# What makes a better nanobody against a Spiroplasma YlxR family protein?

The patch of target considered here mixes charged side chains of both signs with exposed aromatics, and it runs over parts of two helices, a strand and some loops. The target is a YlxR family protein from Spiroplasma, and the binder is a nanobody. No nanobody described here was ever made or assayed; the structures and binding outcomes alike are computed predictions.

Target sequence: MKNYKKIPMRKCVVSHEILPKKELIRIIKNKDGKIFVDHSNKANGKGAYIQPKIALVNEAKKTKALEKALQTKISDEIYQAIISEIENYWD

Starting nanobody: QVQLQESGGGLVQAGGSLRLSCAASGRTFSNLAMGWFRQAPGKEREFVAAIGLGGRRTNYADSVKGRFTISRDNAKNTVYLQMNSLKPEDTAVYYCAAALGPYNSDDYDYWGQGTQVTVSS

Folding the sequences together gives this model.
């Protein structure tokens, strides 16, 4: 019997709020350098996290927050994939 | 850390209407996906409806589509289920549920105590 379950927390790269991982969208750079939205939360690689809010995604694009967090260029296709994730599965 | 309290259940004649409410506390409500489930005696709990964080996306079980409407008021930390054209087979305990993840997740993290709805013929 476990007397405490620790909820994994991550920081949103835009708002800097520390939130449960389940409340955030994960963008991952895998070992092959491929970048994608990680729907499983289980893909191996370096992750960056963003709250599922369109305004924050637009801010991330302007400030290059994901590029800084993942140390790589992020294509417009990836930003559109995040927006689609929000529109289809969160909002 | 999230407390959910349902209300609005009761006895209603077939063809009638009820509106269920679920008040949430303990976390930022606008960050929670919300759902309604129901359980009739001797049956498994079943999905009824779900609504996304902004209230723009909804999904319904086929058995209630067109008769039930889920909505939310984020200013009041409340989710609603409007139930119209009620049938005896809608008789069940109705549960409010909340998830930290996307709507339509089958992994709801928080549950209310339930409210009884009884539809008489």
């Amino acid at each position: 019997m476990k007397n405490y379950k620790k909820i994994p927390m991550r920081k949103c790269v835009v708002s800097h709020e520390i939130l449960p991982k389940k409340e955030l969208i994960r963008i991952i750079k895998n070992k092959d350098g491929k970048i994608f939205v990680d729907h499983s939360n289980k893909a191996n690689g370096k992750g960056a996290y963003i709250q599922p809010k369109i305004a924050l995604v637009n801010e991330a694009k302007k400030t290059k927050a994901l590029e800084k967090a993942l140390q790589t260029k992020i294509s417009d296709e990836i930003y559109q994939a995040i927006i689609s994730e929000i529109e289809n599965y969160w909002d | 850390q999230v407390q959910l309290q349902e209300s609005g259940g009761g006895l209603v004649q077939a063809g009638g209407s009820l509106r269920l409410s679920c008040a949430a506390s303990g976390r930022t409500f606008s960050n929670l996906a919300m759902g309604w489930f129901r359980q009739a005696p001797g049956k498994e709990r079943e999905f009824v409806a779900a609504i996304g964080l902004g209230g723009r996306r909804t999904n319904y079980a086929d058995s209630v589509k067109g008769r039930f409407t889920i909505s939310r008021d984020n200013a009041k930390n409340t989710v609603y289920l409007q139930m119209n054209s009620l049938k005896p087979e809608d008789t069940a305990v109705y549960y409010c549920a909340a998830a930290l993840g996307p709507y339509n997740s089958d992994d709801y993290d928080y549950w209310g105590q339930g409210t009884q709805v009884t539809v008489s013929s």

Numbering runs straight along each chain, not by an antibody scheme. On the target, the patch includes K22, E23 and E85 to Y89 in helices, P20 in a strand, and I7, H39, W90 and D91 in loops. The starting nanobody had no reliable predicted placement on it, so its contacts can't be listed. It served as the first reference.

## Trial 1: S30D/G52M/G54K/R57N

The binder bearing S30D/G52M/G54K/R57N was predicted to stick to the target worse than the reference. S30 sits in CDR1 and the other three in CDR2. The replacements added an acid at 30, a larger nonpolar side chain at 52 and a positive charge at 54, and removed one at 57. Neither design had a trustworthy pose, so no contact explains the drop. The reference stayed as it was.

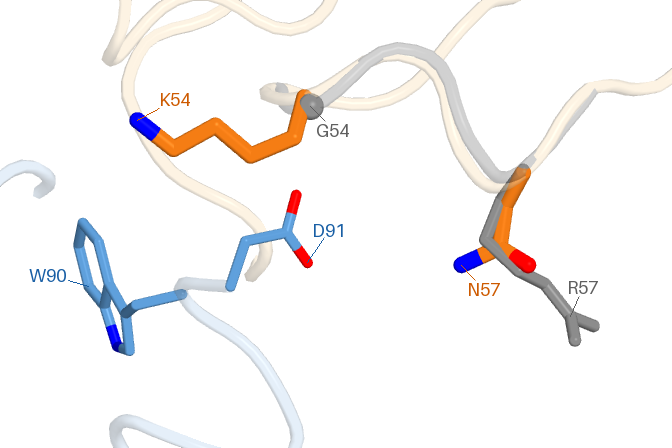
Close-up of R57N and G54K near target residues W90 and D91, with the old side chains gray, the new ones orange and the target's residues blue. Dashes in these pictures mark polar contacts in a single prediction; the text follows the consensus of the predictions, so the two can differ.

## Trial 2: R27N/G52D/Y103R/D107G

Incorporating R27N/G52D/Y103R/D107G was predicted to reduce affinity. The replacements removed a positive charge in CDR1 (R27) and a negative one in CDR3 (D107), put an acid at 52 in CDR2, and swapped an aromatic for arginine at 103 in CDR3. Again there was no dependable pose before or after, so the cause stays open. The reference was kept.

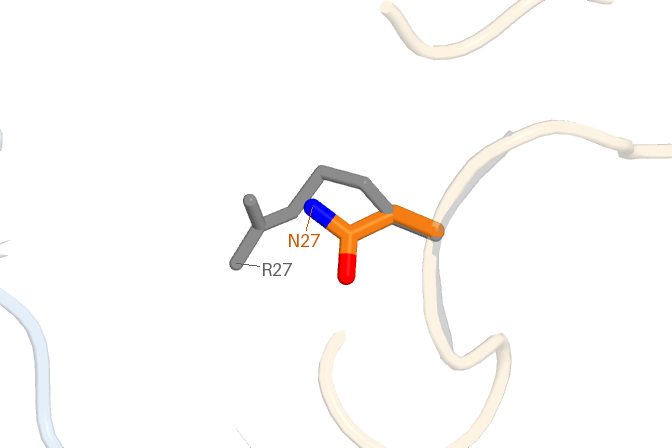
Close-up of R27N, with no target residue near enough to be drawn.

## Trial 3: G52K/R56Y/Y103H

Carrying G52K/R56Y/Y103H, the binder was, by prediction, impaired in binding in relation to the reference. In CDR2, position 52 gained a positive charge and position 56 traded one for an aromatic ring; in CDR3, Y103 became the smaller, more polar histidine. With no reliable placement for either design, the contacts can't say why. The starting nanobody remained the reference.

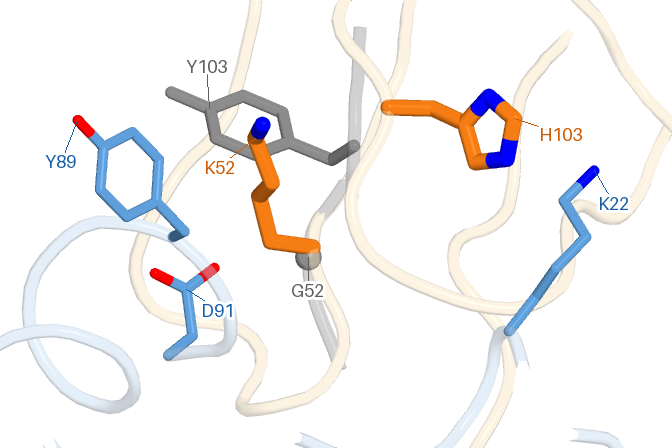
Close-up of Y103H and G52K, with target residues K22, Y89 and D91.

## Trial 4: R57K/Y103L

The binder bearing R57K/Y103L was predicted to stick to the target better than the reference, and both replacements were carried forward. This design had a confident pose. In CDR2, K57 packed against the target's N88 and D91 and shared a backbone-to-backbone hydrogen bond with D91. In CDR3, L103 made the same kind of bond with the target's Y89. Since the old contacts are unknown, the model doesn't show which replacement helped, or how.

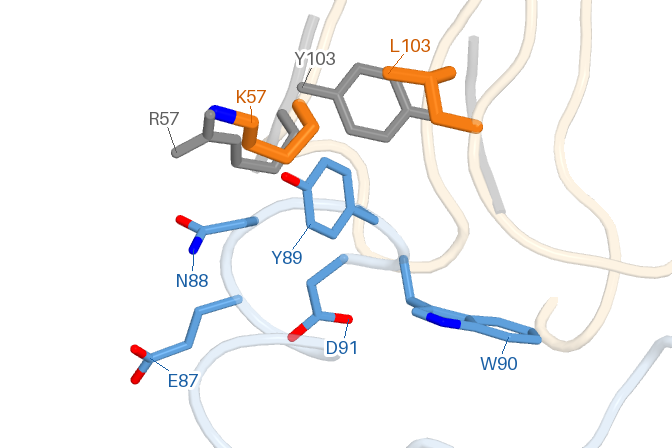
Close-up of R57K and Y103L, with target residues E87, N88, Y89, W90 and D91.

## Trial 5: L53M/L100R/P102R

Incorporating L53M/L100R/P102R was predicted to boost affinity, and all three became part of the reference. In CDR3, L100 had packed on the target's P20, K22 and E23; R100 kept the last two and added a salt bridge with E23. P102 had rested on Y89 and W90; R102 kept both and added a salt bridge with E85. In CDR2, M53 held on to its predecessor's packing and backbone bond at W90 and also touched the target's P52. The likeliest reason for the gain is the two new positive charges facing acids, though the three replacements weren't separated.

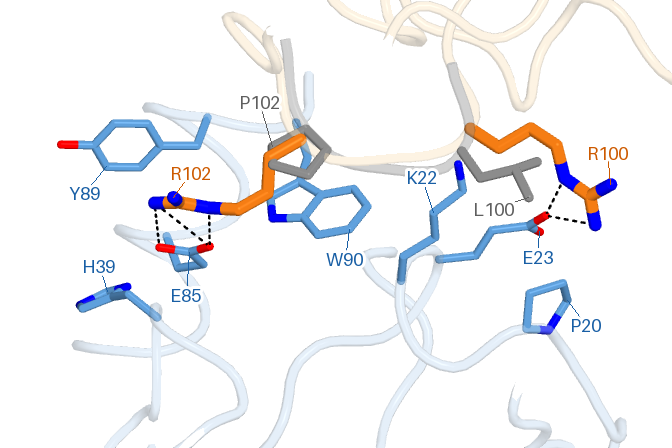
Close-up of L100R and P102R, with target residues P20, K22, E23, H39, E85, Y89 and W90.

## Trial 6: G52T/G54Y/R102N/L103P

Carrying G52T/G54Y/R102N/L103P, the binder was predicted to be strongly impaired in binding in relation to the reference. Before, G52 lay close to W90 and D91, G54 shared a backbone bond with D91, R102 bridged E85, and L103 was bonded to and packed on Y89. Afterward no reliable pose remained. One probable factor is that asparagine has no charge to pair with E85, but the other three changes may have contributed. The reference didn't move.

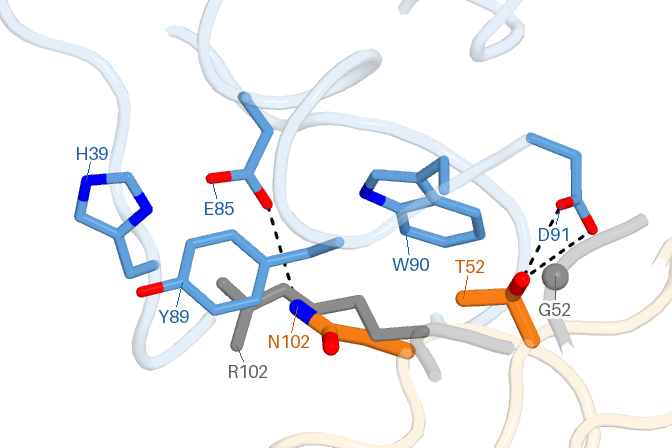
Close-up of R102N and G52T, with target residues H39, E85, Y89, W90 and D91.

## Trial 7: G52S/R100L/R102P

The binder bearing G52S/R100L/R102P was predicted to stick to the target much worse than the reference. Two of these replacements put back the starting residues in CDR3, removing the salt bridges to the target's E23 and E85, while G52S added a small polar side chain near W90 and D91. The confident pose was lost. Giving up both positive charges probably mattered, but serine's share can't be read from this trial. The reference was retained.

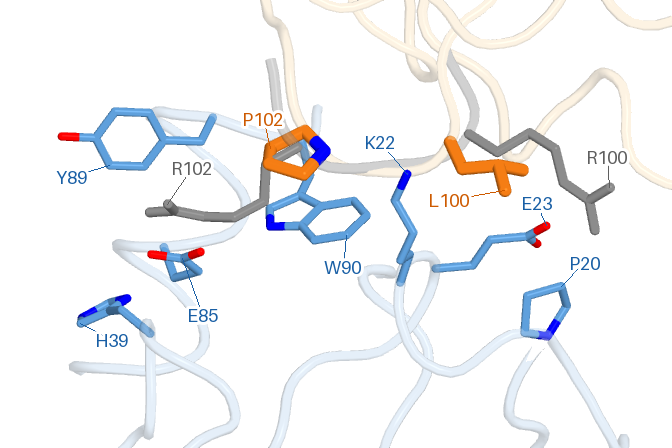
Close-up of R102P and R100L, with target residues P20, K22, E23, H39, E85, Y89 and W90.

## Trial 8: R27L/M53L/G54D/R102T

Incorporating R27L/M53L/G54D/R102T was predicted to reduce affinity sharply. R27 had bridged the target's E23, M53 had packed on P52 and W90, G54 had bonded to D91 through its backbone, and R102 had bridged E85. None of this survived in a dependable pose. The set removed two positive charges facing acids and placed a new acid beside D91, which plausibly hurt. The trial 5 design was still the reference.

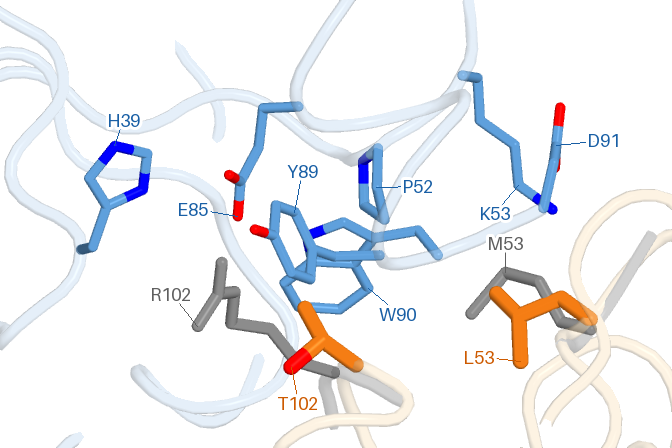
Close-up of M53L and R102T, with target residues H39, P52, K53, E85, Y89, W90 and D91.

## Trial 9: G52S/G54R/R56S/N104R

Carrying G52S/G54R/R56S/N104R, the binder was predicted to be improved in binding in relation to the reference, so all four were carried forward. The CDR2 contacts gathered on the target's D91. S52 gained a hydrogen bond to it; R54 packed on it and bonded to its backbone. R56 had made a salt bridge with D91, which S56 replaced with a hydrogen bond. M53 gave up W90 for a backbone bond to D91. R104, in CDR3, had no steady contact, like N104 before it. The extra polar contacts with D91 may explain the gain, despite the lost salt bridge.

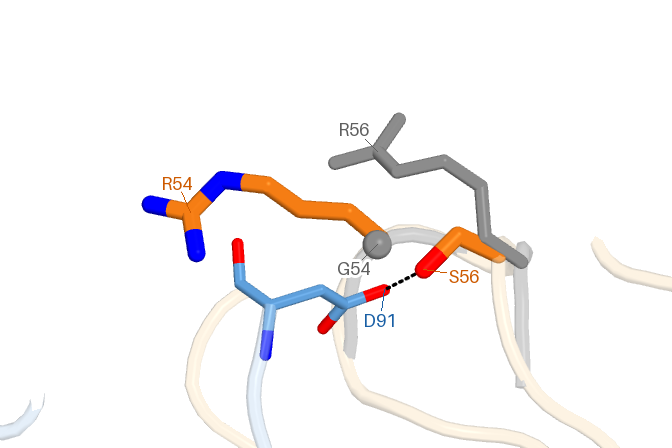
Close-up of R56S and G54R, with target residue D91.

## Trial 10: S52D/G55N/S56A/L103G

The binder bearing S52D/G55N/S56A/L103G was predicted to stick to the target far worse than the reference. S52 and S56 had both hydrogen-bonded to D91, G55 had reached it through its backbone, and L103 had packed on Y89. The new design had no reliable pose. An acid at 52 would face D91 with like charge, and glycine at 103 has no side chain to cover Y89; either could have contributed. The reference was unchanged.

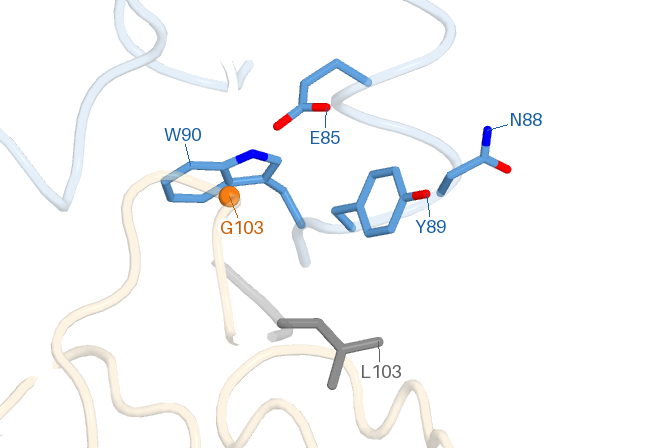
Close-up of L103G, with target residues E85, N88, Y89 and W90.

## Trial 11: S52G/M53L

Incorporating S52G/M53L was predicted to reduce affinity, though the pose stayed confident. G52 only just reached D91, without the hydrogen bond S52 had made, while L53 kept the backbone bond of M53. Nearby, K57 exchanged its contacts with Y89 and W90 for others with E87 and D91. The missing serine side chain is a reasonable suspect, with leucine's effect unresolved. The reference was kept.

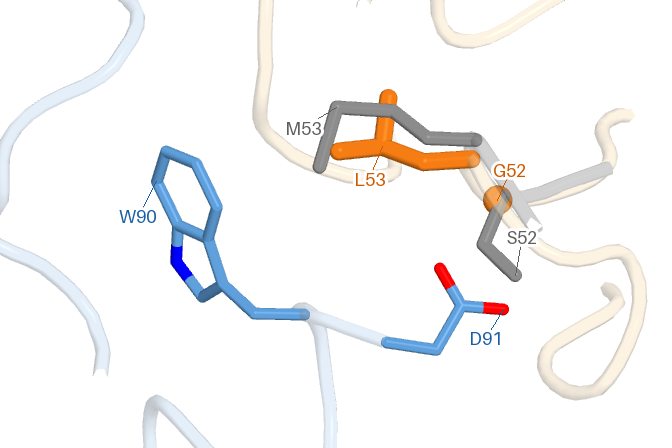
Close-up of M53L and S52G, with target residues W90 and D91.

## Trial 12: S52K/R54K/G55H

Carrying S52K/R54K/G55H, the binder was predicted to be severely impaired in binding in relation to the reference. K52 packed on W90 instead of bonding to D91, K54 had no steady contact where R54 had several, and H55 packed on D91 but lost the backbone bond of G55. M53 and S56 lost their hydrogen bonds to D91 too. Positive charge alone evidently didn't preserve this cluster in the model. The reference held.

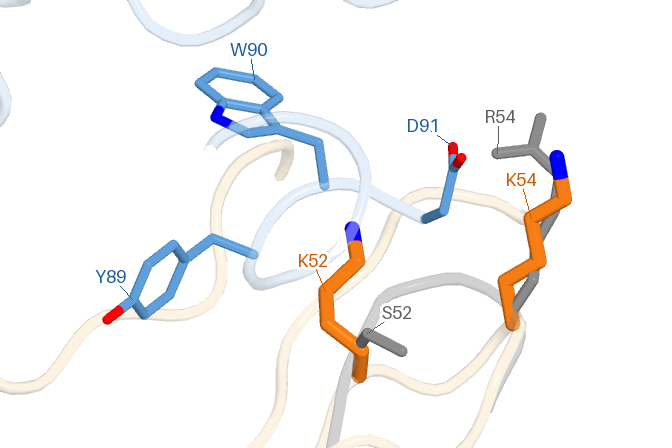
Close-up of S52K and R54K, with target residues Y89, W90 and D91.

## Trial 13: N31H/R54N/R102V/D109E

The binder bearing N31H/R54N/R102V/D109E was predicted to stick to the target far worse than the reference. N31 had packed on E23, R54 had held D91, and D109 had bridged K22. R102 had bridged E85, hydrogen-bonded to H39 and packed on H39, Y89 and W90. No confident pose was left. Uncharged valine can't pair with E85, a likely part of the loss; D109E kept its charge, so its role is unclear. Nothing was carried forward.

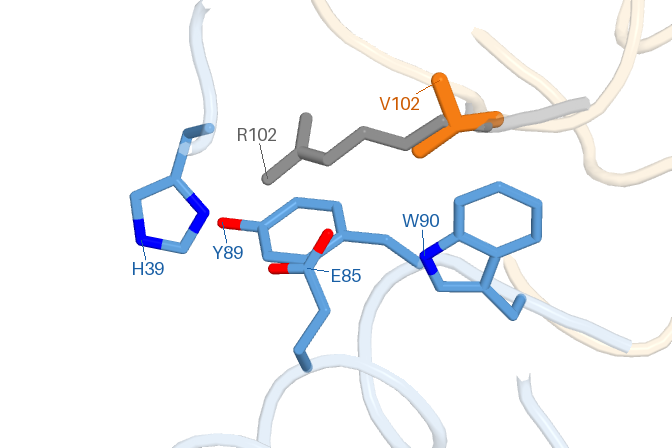
Close-up of R102V, with target residues H39, E85, Y89 and W90.

## Trial 14: R54K/R102I/L103I

Incorporating R54K/R102I/L103I was predicted to reduce affinity greatly. The contacts of R54 with D91, of R102 with E85 and its neighbors, and of L103 with Y89 all went when the pose became unreliable. Isoleucine at 102 is uncharged and so can't answer E85, which probably counted. L103I kept a nonpolar side chain of the same size, and its own effect can't be isolated. The reference stayed.

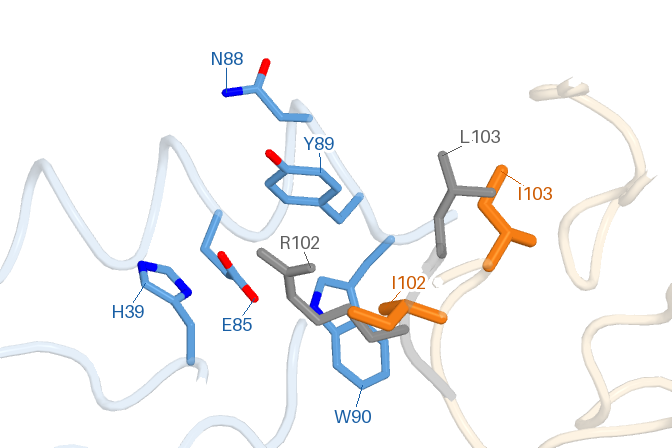
Close-up of R102I and L103I, with target residues H39, E85, N88, Y89 and W90.

## Trial 15: S52A/R100F/L103V/D107S

Carrying S52A/R100F/L103V/D107S, the binder was predicted to be badly impaired in binding in relation to the reference. R100 had bridged E23 and packed on P20, D107 had bridged K22, S52 had bonded to D91, and L103 had covered Y89. The confident pose disappeared. Phenylalanine and serine carry no charge, so both salt bridges lost their binder half, a plausible cause. The reference was still the trial 9 design.

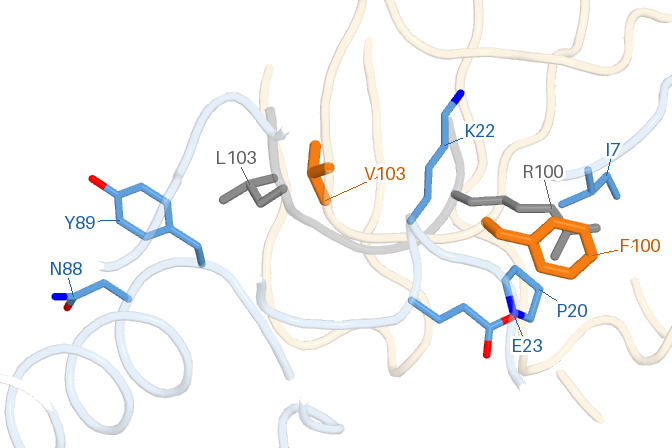
Close-up of R100F and L103V, with target residues I7, P20, K22, E23, N88 and Y89.

## Trial 16: G101L/R102K/D107T

The binder bearing G101L/R102K/D107T was predicted to stick to the target far worse than the reference. G101 had sat lightly against K22 and W90, R102 had made its contacts with H39, E85, Y89 and W90, and D107 had bridged K22. None remained in a reliable pose. Lysine keeps the positive charge at 102, but threonine can't pair with K22, which may be part of the answer. The reference was not replaced.

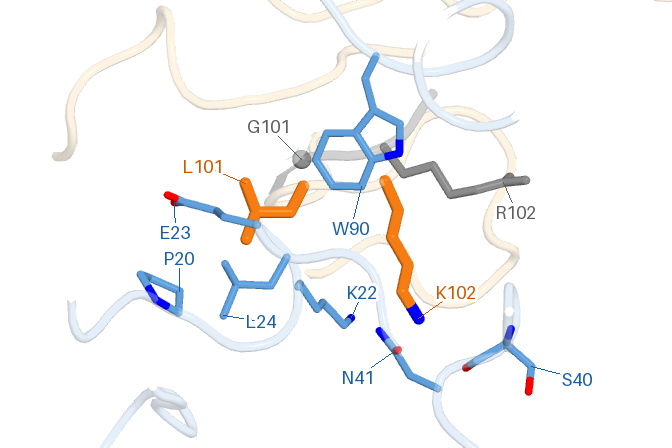
Close-up of R102K and G101L, with target residues P20, K22, E23, L24, S40, N41 and W90.

## The final design

The best design overall was the one from trial 9, predicted to bind far better than the starting nanobody and with a confident interface.

Final nanobody: QVQLQESGGGLVQAGGSLRLSCAASGRTFSNLAMGWFRQAPGKEREFVAAISMRGSKTNYADSVKGRFTISRDNAKNTVYLQMNSLKPEDTAVYYCAAARGRLRSDDYDYWGQGTQVTVSS

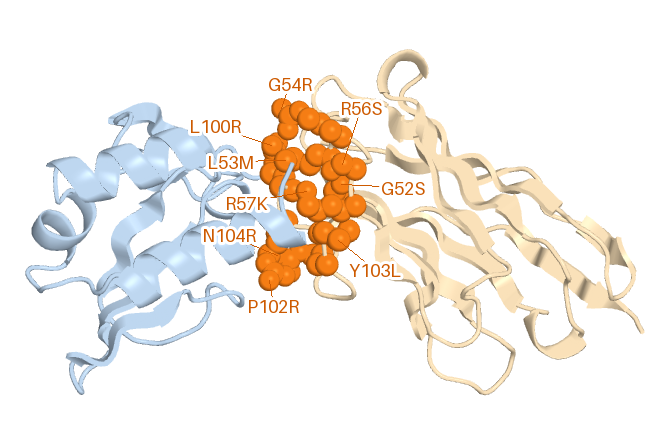
The whole final complex, with the target pale blue, the binder pale orange and the side chains that differ from the start shown as orange spheres.

## What this target wants from a binder

The predictions favored a CDR2 that gathers around the target's D91. Small, polar serines at 52 and 56 and arginine at 54 served there, while K57 reached the neighboring E87 to W90. Acids at 52 or 54 appeared only in designs that lost ground, as like charge near D91 would suggest. Lysine at 54 never did well either, though always in company.

In CDR3, the predictions favored arginine at 100 to face E23 and at 102 to face E85 beside the aromatics Y89 and W90. Every uncharged replacement tried at either position came with a large predicted loss, and so did lysine at 102, each time alongside other changes. Leucine suited 103, against Y89; polar residues, glycine, proline and even the similar isoleucine and valine all came in losing sets. Aspartates at 107 and 109 answered K22, and uncharged residues at 107 are best avoided.

Most replacements were tested in groups, so these are preferences, not proven rules for single positions. The safest reading is to match the charges of E23, E85 and K22, keep a nonpolar side chain on Y89, and protect the polar cluster around D91.